The surface this nanobody covers lies on a VOC family protein from Chloroflexota. It combines strands rich in valine, isoleucine and aromatic side chains with neighbouring loops, one of which carries glutamate, asparagine, methionine and proline in a row.

Target sequence: MANPVVYFEIGGRGADGLREFYSELFGWNISEAEAASAAGSPYWFVQGEEGGIPGGIIKTDENMPPNYVMFYVQSDDLQATLDKVVSLGGTAVVPPSDIPGGMGQIAVFMDPEKNVIGLHKWNEKG

Starting nanobody: QVQLQESGGGLVQAGGSLRLSCKASGIDLELFNTTWYRQAPGKERELVALIRTDGSTKTVDSVKGRFTISRDNVQNTVYLEMNNLKPEDTAVYYCNARLPGPYFNYWGQGTQVTVSS

Co-folded model of the target and the binder:
């Protein structure tokens, strides 16, 4: 059974312009996060349409890559997945960590070509 | 669990030197962009120096030639070597490790640097 991609992220220095760009291009419903992201950077949520996945847009600053696209894959056991990543020639980068607001856990790895990929696990207990 | 721990701050006379350390556990700093920030009383936090995953560095003009950032991958530590210190360098210095995304922004608790005239 394949693990699904459940979230995407787009980062850029001109994130305000990216909101307008994607809203006009694809009709995405984009809303500003009420609080700054955990990283302290401005963040916008992209609402998932039926049959699609939700995502985010983040304004990058000097201590981040100037632009990027990444996605998050669902996993029921983030540490086991990271261990398997390493066995397959990837690199574990961020261990399983709680998301503020009870939204589950995330982890990060690099594949063998050094692409940064996220993992997400929903809370079982809420 | 991810932790960054700064050390090496203190009181020093103008013209003196300090070396700050930022030691990480739970992550490998060579996989992150690592930045030293500082915040003086009543001032906004400002970037001082950064080292990228590829080893390239940036230092702001106000400390260029006096401060040097480096990384020791064996010790999993990033350093800020501060020379020819001036009273205006007085601040709390913070280490930051950053990846893309809204959740991967790790801060230390800061270390005080005080430069007396």
């Amino acid at each position: 059974m394949a693990n699904p991609v459940v979230y995407f992220e787009i980062g850029g220095r001109g994130a305000d312009g990216l909101r307008e760009f994607y809203s006009e291009l694809f009709g995405w419903n984009i809303s500003e996060a009420e609080a700054a992201s955990a990283a302290g950077s401005p963040y916008w949520f992209v609402q998932g349409e039926e049959g699609g996945i939700p995502g985010g847009i983040i304004k990058t600053d000097e201590n981040m890559p100037p632009n990027y696209v990444m996605f998050y894959v669902q996993s029921d056991d983030l540490q086991a997945t990271l261990d398997k990543v390493v066995s397959l020639g990837g690199t574990a980068v961020v261990p399983p960590s709680d998301i503020p607001g009870g939204m589950g856990q995330i982890a990060v790895f690099m594949d063998p070509e050094k692409n940064v990929i996220g993992l997400h696990k929903w809370n079982e207990k809420g | 669990q991810v932790q960054l721990q700064e050390s090496g701050g203190g009181l020093v006379q103008a013209g003196g030197s300090l070396r700050l350390s930022c030691k990480a556990s739970g992550i490998d700093l060579e996989l992150f962009n690592t930045t030293w920030y500082r915040q003086a009383p009543g001032k906004e936090r400002e970037l001082v120096a950064l080292i990228r995953t590829d080893g390239s560095t940036k230092t702001v003009d106000s400390v260029k030639g006096r401060f040097t950032i480096s990384r020791d991958n064996v010790q999993n530590t990033v350093y800020l070597e501060m020379n020819n210190l001036k009273p205006e360098d007085t601040a709390v210095y913070y280490c930051n490790a950053r990846l893309p995304g809204p959740y991967f922004n790790y801060w230390g608790q800061g270390t005080q640097v005080t430069v007396s005239s």

Residues are numbered sequentially along each chain, not by an antibody scheme. All structures and outcomes here are model predictions, and none has been checked by experiment. Each variant is made from, and compared with, the best design so far, called the reference. Mutations are always in the binder.

What happens to binding if we mutate Asn33 to Tyr in CDR1?

Prediction: It improves. Asn33 rests against the target's Asn63 alone, whereas tyrosine also reaches Met64 and Pro65. A broad ring suits methionine and proline, so the gain probably comes from covering more of this loop. The variant becomes the reference.

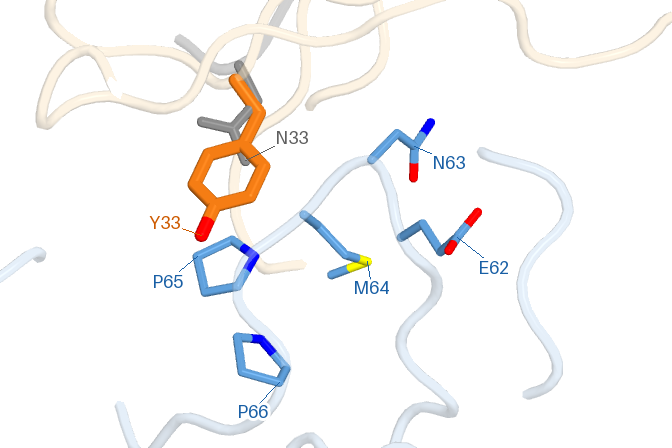
Asn33 to Tyr beside target residues Glu62 to Pro66, with the old side chain gray, the new one orange and the target's residues blue. Here and below, any dashes link polar atoms that lie close in one sampled model; the text goes by what most predictions agree on, which may be fewer bonds.

How would you classify the variant combining Tyr33 to Ile with Leu99 to Asp in CDR3: affinity-enhancing, affinity-reducing or neutral?

Prediction: Strongly affinity-reducing. No reliable complex emerges. The variant removes the ring covering the target's Asn63 to Pro65 and puts a charge where leucine meets the target's nonpolar Val93. Either could be responsible, and the reference stays.

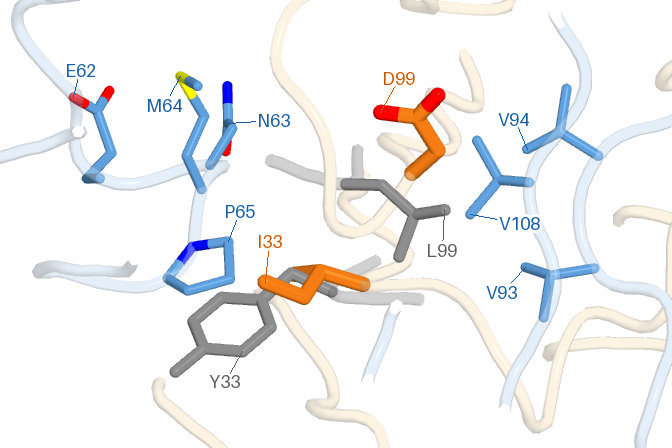
Tyr33 to Ile and Leu99 to Asp, with target residues Glu62 to Pro65, Val93, Val94 and Val108.

Is the interaction likely to be reinforced by Pro100 to Ile in CDR3?

Prediction: Yes, likely reinforced. Proline touches the target's Pro65 and Tyr68. Isoleucine keeps both and adds Met64, Met70 and Val116, while the binder's Leu99 gains the target's Val108. The branched side chain appears to fill a hydrophobic patch that proline only partly covers. This is the new reference.

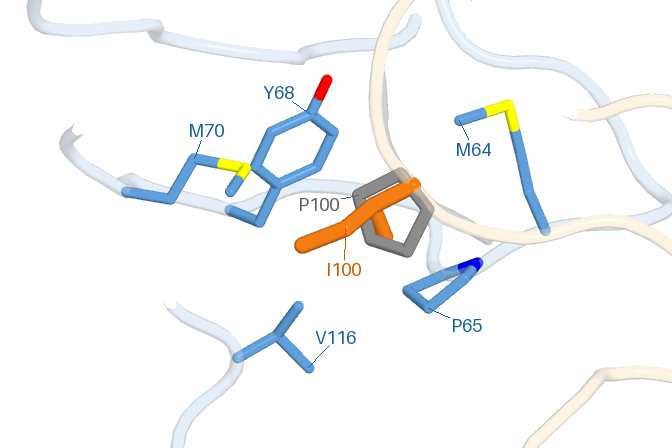
Pro100 to Ile among target residues Met64, Pro65, Tyr68, Met70 and Val116.

Does Tyr33 to Lys, together with Arg98 to Phe in CDR3, leave affinity intact?

Prediction: No, affinity drops sharply. Both original residues lie against the target's Asn63 and Met64, and Arg98 also hydrogen-bonds to its Ser41. The variant has no dependable binding pose, so the damage cannot be traced to one mutation. Neither is kept.

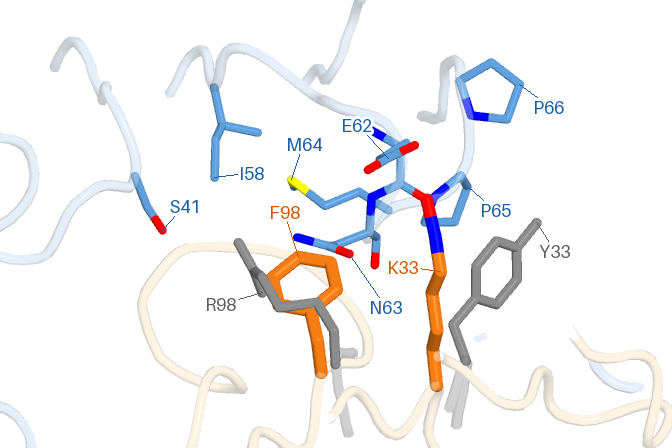
Tyr33 to Lys and Arg98 to Phe, near target residues Ser41, Ile58 and Glu62 to Pro66.

What happens to binding with Arg98 to Tyr?

Prediction: Binding gets weaker. Tyrosine still meets the target's Asn63 and Met64 but gives up the hydrogen bond to Ser41. The binder's Leu99 also loses the target's Val93 and Val108, and Ile100 loses Met64. A rigid ring may fit here less easily than a flexible chain. Arginine stays.

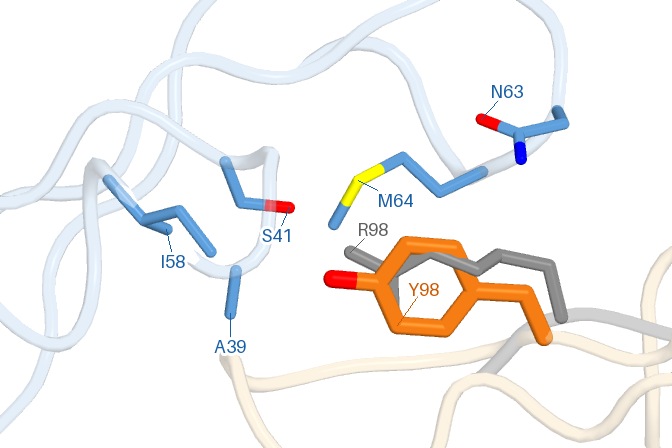
Arg98 to Tyr beside target residues Ser41, Asn63 and Met64.

Is Arg98 to Ser affinity-enhancing, affinity-reducing or neutral?

Prediction: Roughly neutral. Serine only grazes the target's Asn63 and Met64 and makes no bond to Ser41. The binder's Leu99 and Ile100 lose the same contacts as in the tyrosine variant, so those losses alone cannot explain that result. Here, new contacts from Leu99 to the target's Pro65 and from Phe32 to its Val94 may compensate. The reference keeps arginine.

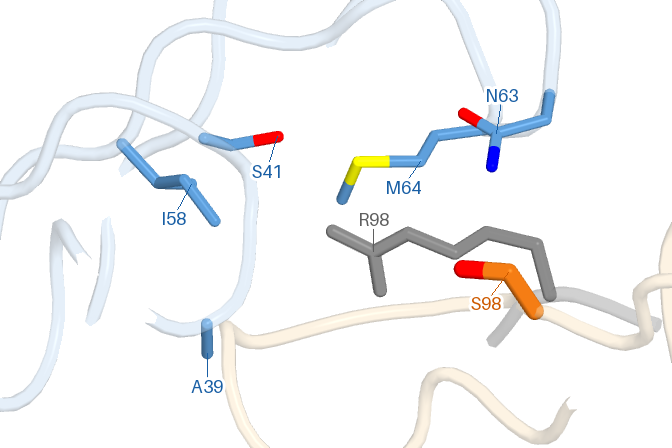
Arg98 to Ser beside target residues Ser41, Asn63 and Met64.

Are Gly101 to Tyr and Asn105 to Gly, both in CDR3, likely to reinforce the interaction?

Prediction: No, likely badly undermined. In the reference, the Gly101 backbone hydrogen-bonds to the target's Tyr68, and Asn105 to the backbone of its Ala39. The variant cannot be placed with confidence. Crowding at 101 and the missing amide at 105 are both plausible causes. It is set aside.

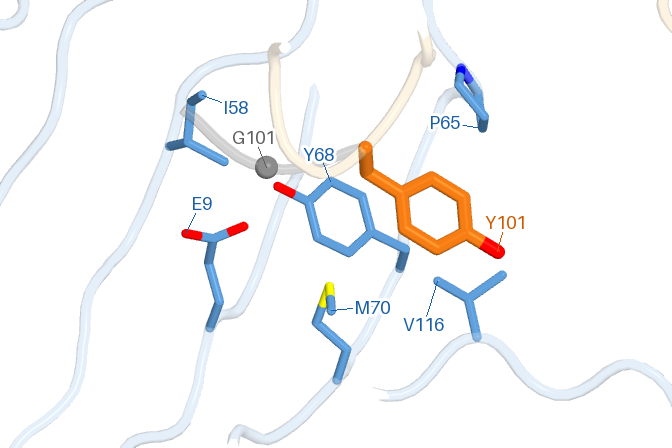
Gly101 to Tyr, with target residues including Glu9, Tyr68 and Met70.

Does Thr35 to Glu in CDR1 leave affinity intact?

Prediction: No, affinity falls steeply. Threonine merely brushes the target's Asn63, yet the glutamate variant yields no credible complex. So light a contact does not explain the result, though a longer, charged side chain may be hard to bury here. Threonine stays.

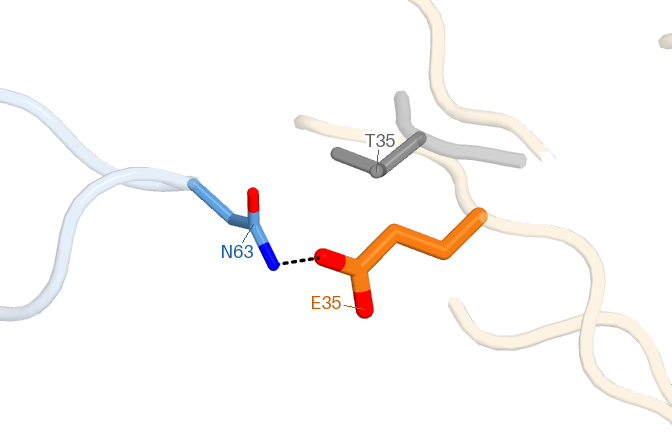
Thr35 to Glu near the target's Asn63.

What happens to binding if we go with Ile27 to Trp in CDR1?

Prediction: It weakens. Despite its size, tryptophan only skims the target's Val93, as isoleucine does. Elsewhere the binder's Pro102 gains the target's Ile58, but both Pro102 and Asn105 lose their hydrogen bonds to the Ala39 backbone, and Ile100 loses Met64. The added bulk may shift CDR3 without offering useful contact of its own. The reference is unchanged.

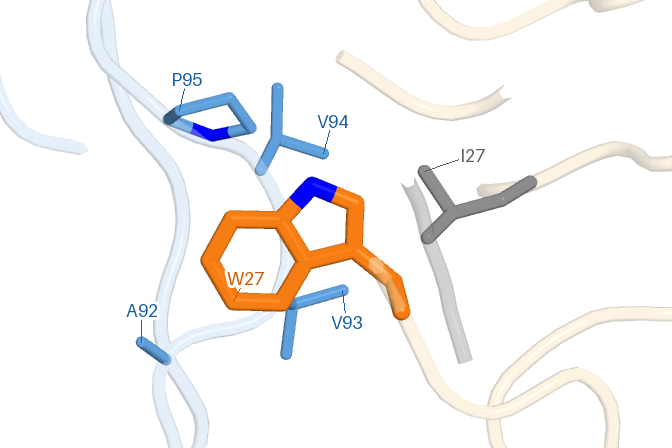
Ile27 to Trp beside target residues Ala92 to Pro95.

How would you classify the effect of Gly101 to Ile on affinity?

Prediction: Strongly affinity-reducing. Again no trustworthy pose is found, and this time position 101 alone accounts for it. With its backbone close enough to bond to the target's Tyr68, glycine may leave no room for a bulky side chain, or may adopt a turn that other residues resist. Either would also fit the tyrosine variant. Glycine stays.

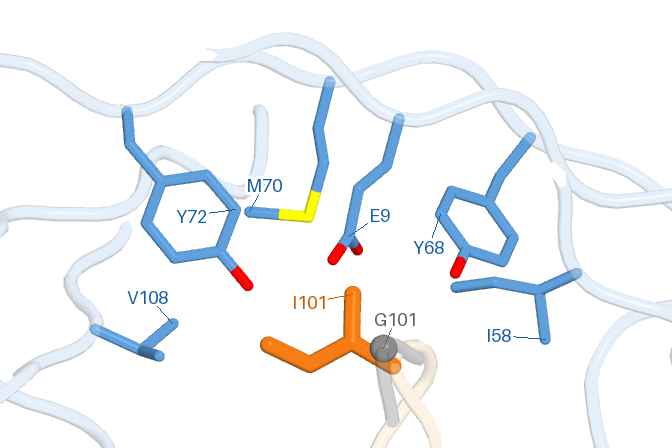
Gly101 to Ile among target residues including Glu9, Tyr68, Met70 and Tyr72.

Is the interaction likely to be reinforced by Tyr33 to Phe together with Arg98 to Ser?

Prediction: No, likely undermined. Phenylalanine covers the same target residues as tyrosine, Asn63 to Pro65, and serine now hydrogen-bonds to Asn63. The bond to the target's Ser41 goes, as does the contact between the binder's Leu47 and the target's Glu62. Since serine alone is about neutral, the missing tyrosine hydroxyl is a suspect, although no hydrogen bond from it is seen. Neither mutation is kept.

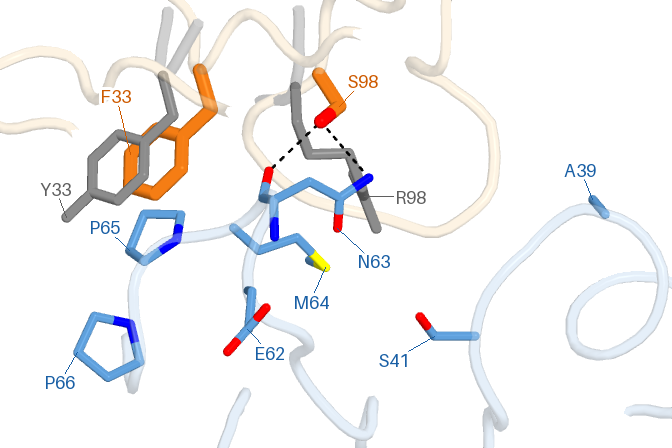
Tyr33 to Phe and Arg98 to Ser, with target residues Ala39, Ser41 and Glu62 to Pro66.

Does affinity stay intact with Tyr33 to Ala?

Prediction: No, it drops a great deal. Alanine retains the target's Asn63 but cannot reach Met64 or Pro65, and the binder's Asn96 loses its hydrogen bond to Asn63. This single mutation supports the idea that the ring anchors the binder on that loop. Tyrosine stays.

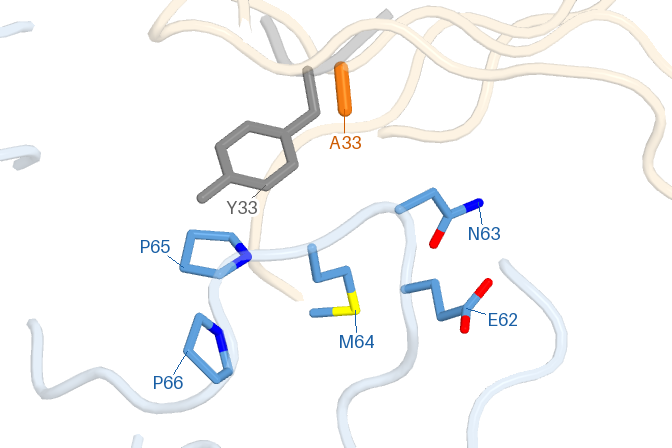
Tyr33 to Ala beside target residues Glu62 to Pro66.

What happens to binding with Gly26 to Tyr in CDR1 plus Asn96 to Tyr in CDR3?

Prediction: It improves. Tyr26 sits at the rim, only grazing the target's Val93 and Pro95. Tyr96 rests against the target's Asn63, replacing a hydrogen bond with packing, while the binder's Asn105 loses its bond to the target's Ala39. The closer contact makes Tyr96 the likelier contributor, but the effects are not separated. Both tyrosines enter the reference.

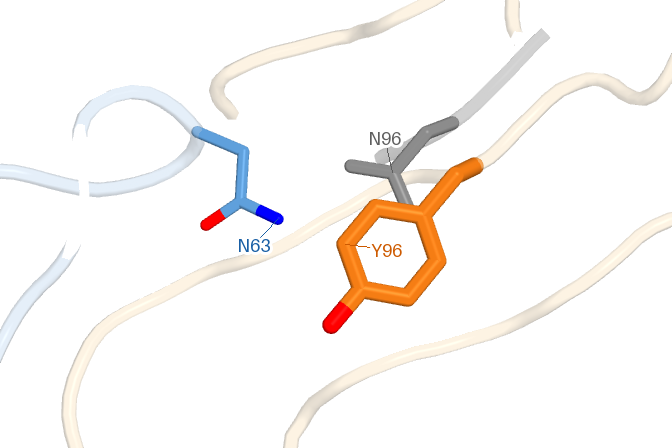
Asn96 to Tyr beside the target's Asn63.

Is Tyr26 to Glu combined with Tyr33 to Asp affinity-enhancing, affinity-reducing or neutral?

Prediction: Strongly affinity-reducing. Glu26 remains peripheral, while Asp33 makes only glancing contact with the target's Asn63 to Pro65. The binder's Leu50 and Lys58 also stop packing against the target's Glu62. Losing the ring at 33 fits the alanine result, and an acid near Glu62 may add repulsion, though Glu26 could share the blame. Both are discarded.

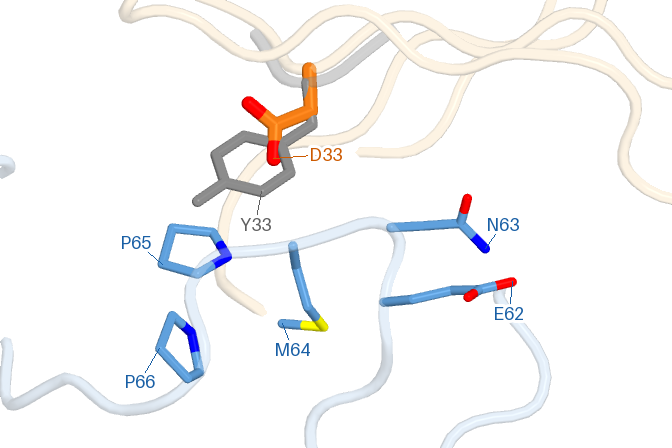
Tyr33 to Asp beside target residues Glu62 to Pro66.

Is Ile100 to Ala likely to reinforce the interaction?

Prediction: No, likely undermined. Alanine keeps the target's Tyr68 but loses Pro65, Met70 and Val116. As with proline, a smaller side chain seems to leave this hydrophobic patch underfilled. Isoleucine stays.

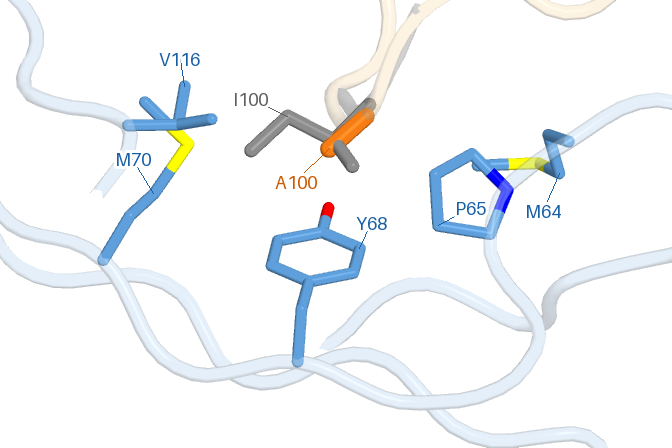
Ile100 to Ala among target residues Met64, Pro65, Tyr68, Met70 and Val116.

Does Tyr33 to Phe, paired with Tyr106 to Thr in CDR3, leave affinity intact?

Prediction: No, affinity drops. Phenylalanine again preserves the ring's contacts, while threonine loses a faint touch on the target's Val94. The binder's Leu99 shifts from the target's Val93 and Val108 to Pro65 and Val116. Both Phe33 variants fall behind, but each carries a second mutation, so the hydroxyl's value remains uncertain. The reference stands.

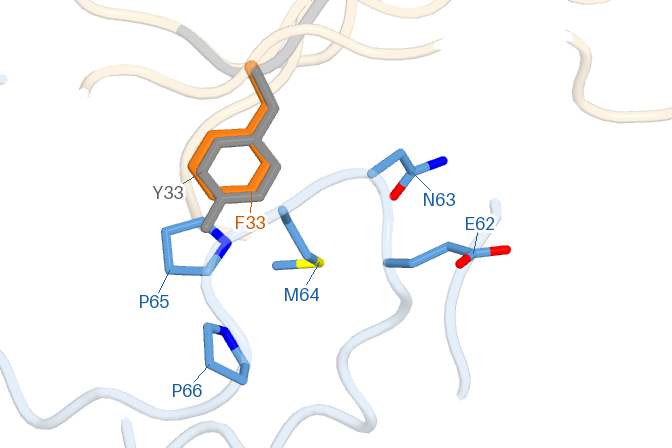
Tyr33 to Phe beside target residues Glu62 to Pro66.

What happens to binding if we go with Pro102 to Arg in CDR3?

Prediction: It improves. Proline lies against the target's Tyr43 and Ile58. Arginine keeps Tyr43, trades Ile58 for Phe45 and makes a backbone hydrogen bond to Glu9, while the binder's Phe104 gains the target's Tyr72. Unlike proline, arginine has a backbone NH to donate, and its long side chain suits aromatic faces. Both may help, and no salt bridge is seen. This variant becomes the reference.

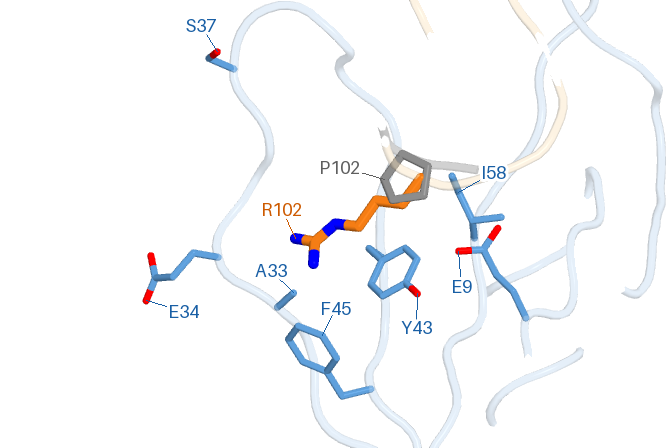
Pro102 to Arg among target residues including Glu9, Tyr43, Phe45 and Ile58.

How would you classify the effect of Tyr96 to Gly on affinity?

Prediction: Affinity-reducing. Glycine has no lasting contact with the target. The binder's Thr35 now meets the target's Asn63, but Tyr37 loses its hydrogen bond to that residue. The ring probably helps hold Asn63 in place, though glycine could also loosen the base of CDR3. Tyrosine stays.

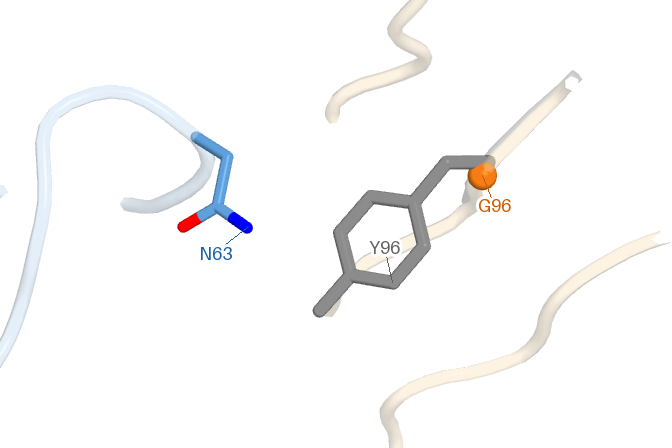
Tyr96 to Gly beside the target's Asn63.

The best design overall carries Gly26 to Tyr, Asn33 to Tyr, Asn96 to Tyr, Pro100 to Ile and Pro102 to Arg. It is predicted to bind far better than the starting nanobody, with a confidently modelled interface.

Final nanobody: QVQLQESGGGLVQAGGSLRLSCKASYIDLELFYTTWYRQAPGKERELVALIRTDGSTKTVDSVKGRFTISRDNVQNTVYLEMNNLKPEDTAVYYCYARLIGRYFNYWGQGTQVTVSS

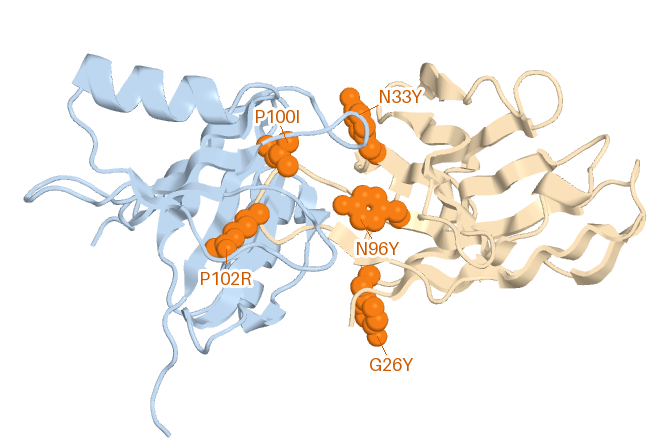
The whole final complex, with the target pale blue, the binder pale orange and side chains that differ from the start shown as orange spheres.

Against this target, the predictions favor a binder that encloses the loop from Glu62 to Pro65. That calls for a broad ring at binder position 33, with tyrosine the best tried, and tyrosine at 96 against the target's Asn63. In the framework and CDR2, Tyr37 hydrogen-bonds to Asn63 and Lys58 forms a salt bridge with Glu62, although neither binder residue is varied here.

Along the target's strands, the predictions favor a sizeable hydrophobic side chain such as isoleucine at binder position 100, reaching Tyr68, Met70 and Val116. They favor glycine at 101, and arginine at 102 against the target's Tyr43 and Phe45, with its backbone bonded to Glu9. The binder's Leu99, Tyr103 and Phe104 cover further nonpolar surface, including the target's Val93, Val94, Ile106 and Val108. Position 98 accepts arginine or serine, and the contribution of Tyr26 is unresolved.

The changes to avoid, on these predictions, are shrinking the side chains at binder positions 33, 96 or 100, adding bulk at 27 or 101, and placing glutamate at 35 or tyrosine at 98. Charges at 33 and 99 also fare badly, though they appear only alongside other mutations.